# Reshaping a nanobody against a Xanthobacter cupin

The target was a Xanthobacter (S)-ureidoglycine aminohydrolase cupin domain-containing protein: MMPMRHRIREAAMTVRSIRFDPRPAVEAASSTTVHEWYQDRTGAFSAGFWASHPCEIAVTYEEDEFCVLIEGTVELTDASGHTETYEAGASFLIPSGFTGTWKSVTAVRKFYVVHLPKAPAAQTSTG

The starting binder was a 125-residue nanobody: DVQLVESGGGLVQPGGSLRLSCAASGRDFSRNDYGWFRQAPGKAREFVVAISWSGGTVDAVSLEGRFTISRDNAKNTVYLQINSLRPEDTAVYYCASNGSSGGMVSHRLLGFDYWGQGTLVTVSS

The site lay mostly on β-strands. The binder's CDR2 loop ran along target Glu56 to Thr60, while CDR3 reached target Trp50, Tyr61 and their neighbours. Numbering is sequential along each chain, not an antibody scheme, and all substitutions are in the binder. Every structure and outcome here was computed rather than measured.

1. Arginine 31 to glutamine, tryptophan 53 to isoleucine and serine 101 to glycine came first. Arg31 and Ser101 had hydrogen-bonded to target Thr42 and Gln39 respectively, while Trp53 grazed the target. The round is instructive because predicted binding hardly moved, leaving the start as the running best. All three positions lost contact, but new contacts in a shifted pose may have compensated.

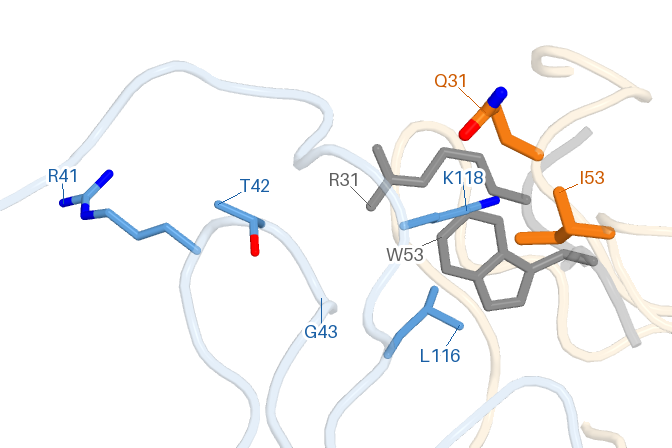
Tryptophan 53 to isoleucine and arginine 31 to glutamine, with old side chains gray, new ones orange and target residues, including Thr42 and Leu116, blue. Each close-up shows one of several predicted models, with close polar atoms joined by dashes; the discussion ignores those that don't recur across predictions.

2. Aspartate 59 to leucine accompanied glycine 102 to lysine and valine 105 to tyrosine. Asp59 had paired its backbone with target Ala58; the others made marginal contact. With these substitutions, the modelled binder held the target about as firmly, and none was kept. Leu59 preserved the pairing, which needs no side-chain atoms, and Lys102 rested against target Gln39.

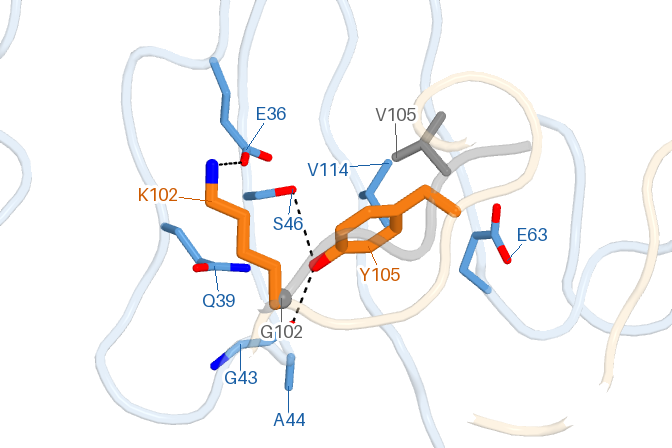
Valine 105 to tyrosine and glycine 102 to lysine, near target Gln39 and Glu63.

3. This round combined arginine 27 to phenylalanine, glycine 56 to glutamate and arginine 108 to lysine. Arg27 lacked a steady partner, Gly56 brushed target Thr60 and Glu62, and Arg108 lay against target Val34. Modelling suggested that the binder lost affinity, and the variant was dropped. No reliable pose emerged, so repulsion between binder Glu56 and target Glu62 is only a possibility.

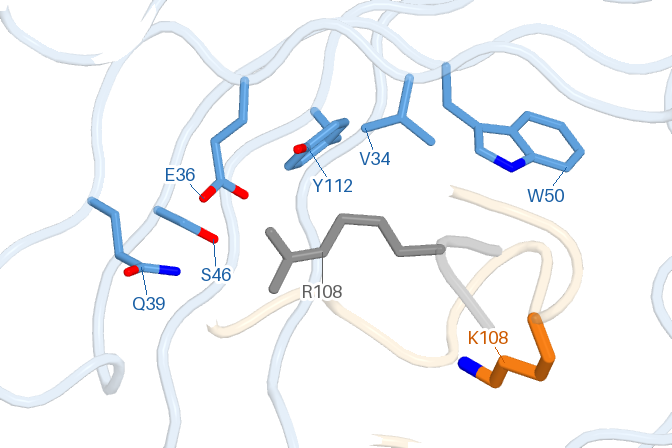
Arginine 108 to lysine, overlaid on the earlier pose near target Val34 and Glu36.

4. Glycine 55 to lysine and glycine 102 to lysine replaced residues that skimmed target Glu62 and Gln39 respectively. The pair merits attention because it left predicted binding about level; neither was retained. Lys55 found no lasting partner and Lys102 bonded to target Gln39 through its backbone, so the added charges apparently contributed little.

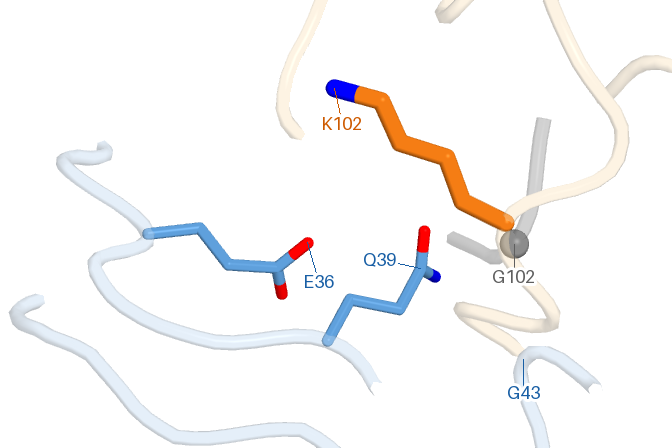
Glycine 102 to lysine, near target Glu36, Gln39 and Gly43.

5. Glycine 56 to phenylalanine, beside target Thr60 and Glu62, came with serine 100 to glycine, which had no steady contact. With both, the binder was predicted to hold less firmly, and they were discarded. The pose was uncertain; the ring may have crowded the site, or glycine loosened CDR3.

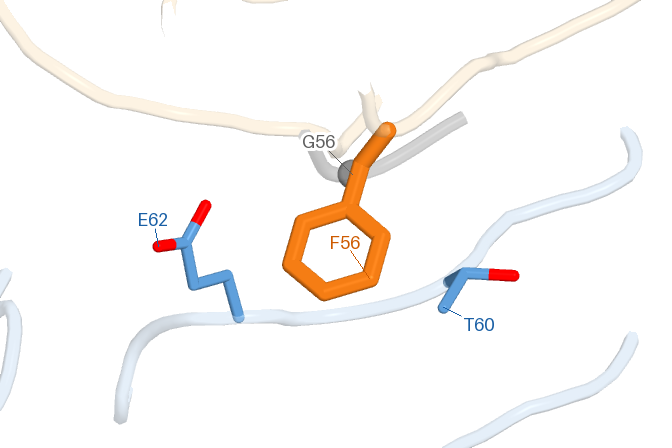
Glycine 56 to phenylalanine, beside target Thr60 and Glu62.

6. Serine 106 to proline, histidine 107 to glutamine and glycine 111 to alanine altered CDR3. Ser106 had touched target Tyr61, His107 had engaged target Trp50, Tyr61, Trp102 and Lys110, and Gly111 had bonded to target Thr32. Modelling suggested a gain in affinity, making this the running best. The pose shifted, all three positions lost steady contact, and Arg108 formed a salt bridge with target Glu63. These contacts do not readily explain the gain.

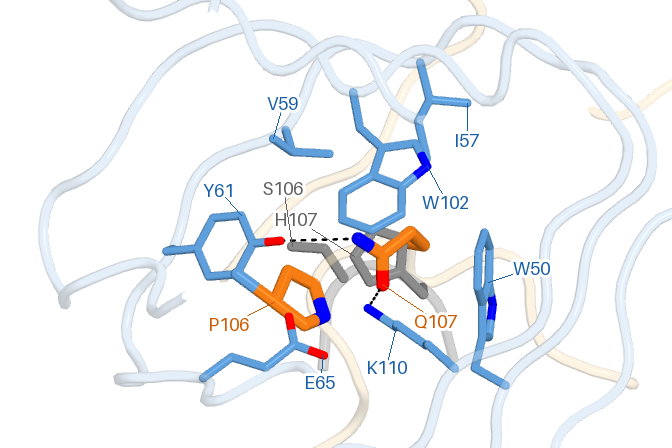
Histidine 107 to glutamine and serine 106 to proline, near target Trp50, Tyr61 and Trp102.

7. Methionine 104 to lysine and phenylalanine 112 to leucine changed residues that then lacked stable contacts. The pair is worth a look because it improved predicted binding and was carried forward. Lys104 formed a salt bridge with target Glu36, Arg108 lost its own, and Leu110 met target Ile57 in a shifted pose. The new charge pairing plausibly helped, although neither substitution was tested alone.

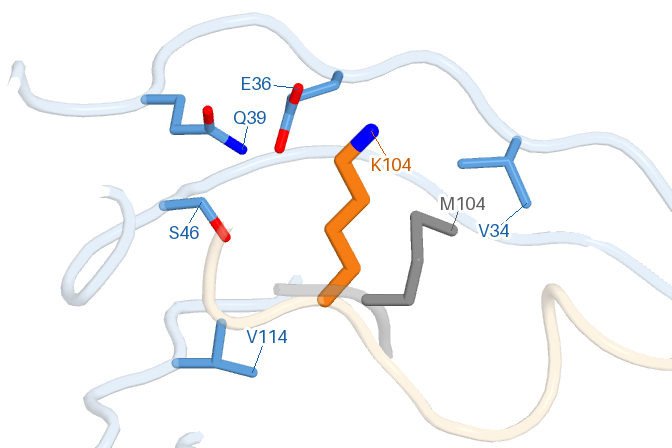
Methionine 104 to lysine, near target Glu36 and Gln39.

8. Serine 54 to asparagine joined serine 101 to threonine and glycine 103 to lysine. Ser54 had touched target Glu62 and Leu116, Ser101 had bonded to target Gln39, and the Gly103 backbone to target Gly43 and Ser46. With these, the modelled binder held far less firmly and was set aside. No dependable pose showed why, though lysine may have been too long for position 103.

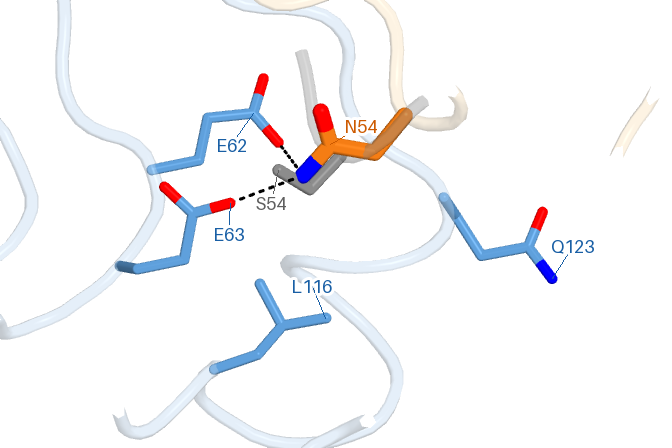
Serine 54 to asparagine, near target Glu62 and Leu116.

9. Valine 58 to alanine and aspartate 59 to proline came with proline 106 to lysine and glutamine 107 to leucine. The first pair had engaged target Ile57 to Val59, the second target Trp50 and Tyr61. Modelling indicated a large loss of affinity, so the running best stood. The pose was unresolved, but proline lacks an amide hydrogen and could have disrupted backbone pairing with target Ala58.

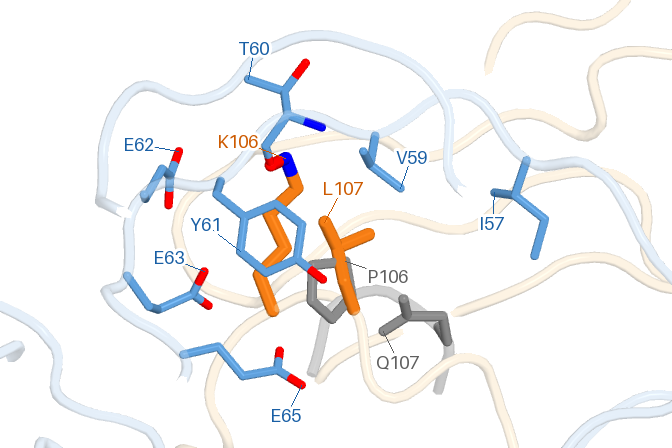
Glutamine 107 to leucine and proline 106 to lysine, near target Val59 and Tyr61.

10. Glycine 56 to valine was paired with valine 105 to serine. Gly56 had grazed target Thr60 and Glu62, while Val105 pressed against target Glu65 and Tyr112. The round deserves notice because predicted binding improved, giving a new running best. Val56 packed against target Thr60 and Glu62, and Ser105 hydrogen-bonded to target Glu65, although Thr57 lost its bonds to target Thr60. A hydroxyl probably suited the carboxylate, and valine may have fitted where glutamate and phenylalanine did not.

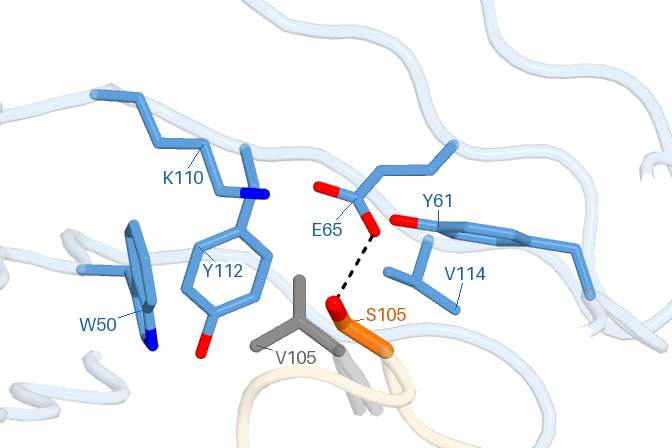
Valine 105 to serine, near target Tyr61, Glu65 and Tyr112.

11. Serine 101 to lysine accompanied alanine 111 to proline. Ser101 by then had no steady partner, and Ala111 rested on target Thr32. With this pair, the binder was expected to hold far less firmly, and neither was kept. Proline may have distorted the loop, but there was no trustworthy pose to check.

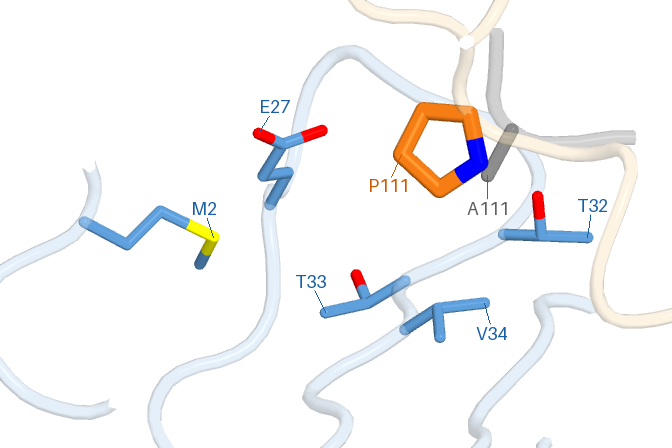
Alanine 111 to proline, near target Thr32, Thr33 and Val34.

12. Glycine 102 to serine, serine 105 to isoleucine, leucine 110 to alanine and alanine 111 to serine came together. Gly102 had brushed target Gly43 and Ser105 had bonded to target Glu65; Leu110 and Ala111 touched target Thr32, with Leu110 also reaching target Ile57. Modelling suggested a steep fall in affinity, and the variant was dropped. Its pose was uncertain, but losing both a hydroxyl and leucine's bulk could have been costly.

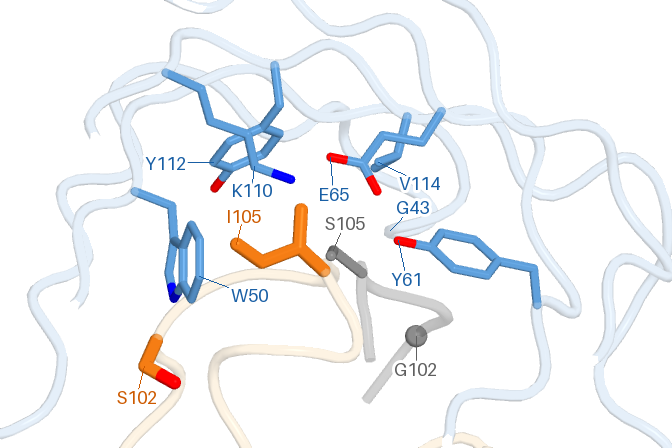
Serine 105 to isoleucine and glycine 102 to serine, near target Gly43 and Glu65.

13. Valine 58 to phenylalanine and leucine 110 to valine changed two residues lying against target Ile57. The pair is informative because it severely impaired predicted binding and was rejected. No convincing pose remained. Since both replacements were hydrophobic, size and shape probably mattered at one or both positions.

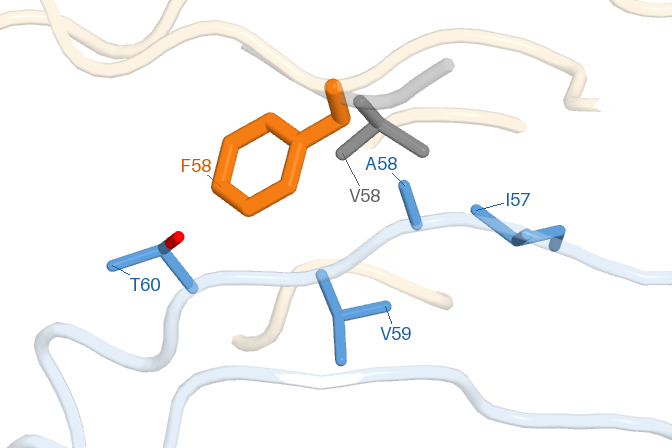
Valine 58 to phenylalanine, beside target Ile57 and Val59.

14. Valine 58 to asparagine came with aspartate 59 to glycine and aspartate 113 to glutamate. Val58 had covered target Ile57 and Val59, Asp59 had paired with target Ala58, and Asp113 lacked steady contact. With these, the modelled binder held far less firmly, leaving the running best unchanged. Gly59 kept the pairing, while Asn58 traded packing for a hydrogen bond to the target Thr60 backbone. Lost hydrophobic contact or added flexibility may explain the decline.

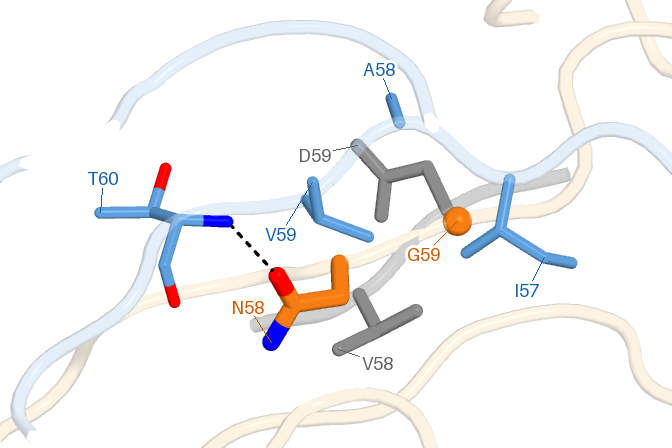
Valine 58 to asparagine and aspartate 59 to glycine, along target Ile57 to Thr60.

15. Asparagine 32 to aspartate, serine 101 to threonine, glycine 103 to valine and arginine 108 to histidine were combined. Asn32 and Ser101 lacked steady partners; Gly103 and Arg108 only skimmed the target. Modelling suggested that the binder gained affinity, and all four were kept. Val103 nestled among target Gly43, Ala44, Phe45, Val114 and Leu116, and made backbone hydrogen bonds. Thr101 bonded to target Gln39, and His108 met target Val34 and bonded to target Tyr112, while Asp32 stayed unengaged. Fuller packing probably helped, but no substitution can be credited alone.

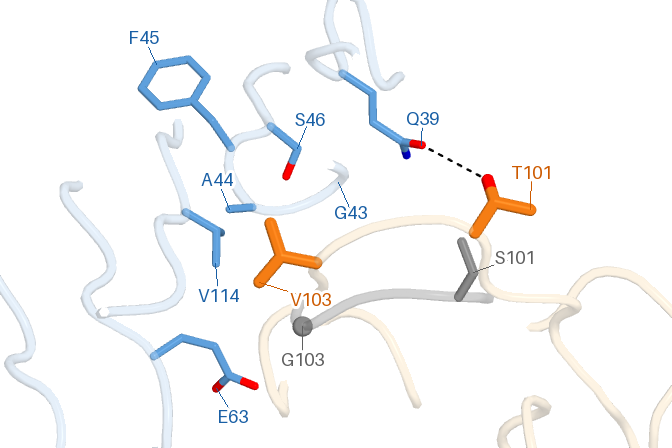
Glycine 103 to valine and serine 101 to threonine, near target Gln39, Phe45 and Val114.

16. Tyrosine 34 to methionine and asparagine 98 to glutamate changed residues without stable target contacts. The round is useful because predicted binding stayed about the same; neither substitution was adopted. The new residues also made no steady contact, which probably explains the indifference.

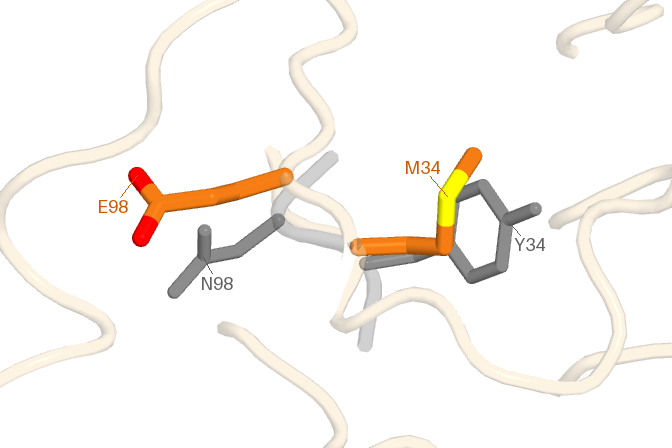
Asparagine 98 to glutamate and tyrosine 34 to methionine, with no target residue close enough to draw.

The overall best came from round 15 and included the substitutions of rounds 6, 7 and 10. Its interface was confidently modelled, and it was predicted to bind far better than the start: DVQLVESGGGLVQPGGSLRLSCAASGRDFSRDDYGWFRQAPGKAREFVVAISWSGVTVDAVSLEGRFTISRDNAKNTVYLQINSLRPEDTAVYYCASNGSTGVKSPQHLLALDYWGQGTLVTVSS

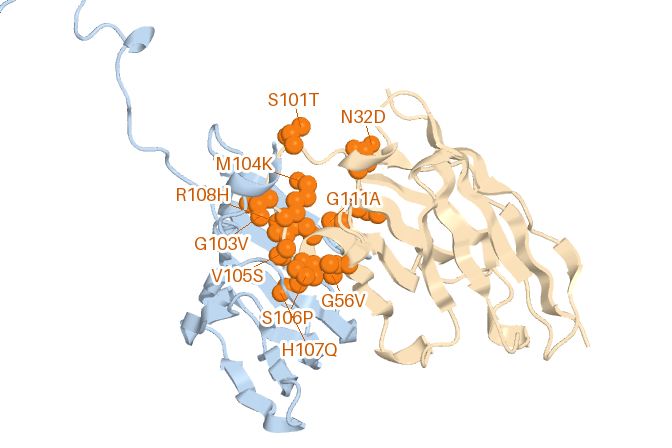
The final complex, with the target pale blue, the binder pale orange and side chains differing from the start as orange spheres.

The predictions favor a binder that pairs its backbone at positions 59 and 61 with target Ala58 and Glu56, and surrounds target Ile57 with hydrophobic Phe47, Val58, Val61 and Leu110. Compact nonpolar residues suit positions 56, 103, 106 and 111. Hydrogen-bonding side chains complete the interface: Ser54 to target Glu62, Thr101 to target Gln39, Ser105 to target Glu65, Gln107 to target Tyr61 and Lys110, and His108 to target Tyr112. The Lys104 salt bridge was not among the final contacts.

Because substitutions came in groups, the warnings are tentative. The predictions argue against replacing Val58, shortening Leu110, placing proline at 59 or 111, or putting bulky or charged residues at 56 or 103. On the whole, they favor close fit and well-placed hydrogen bonds over added charge.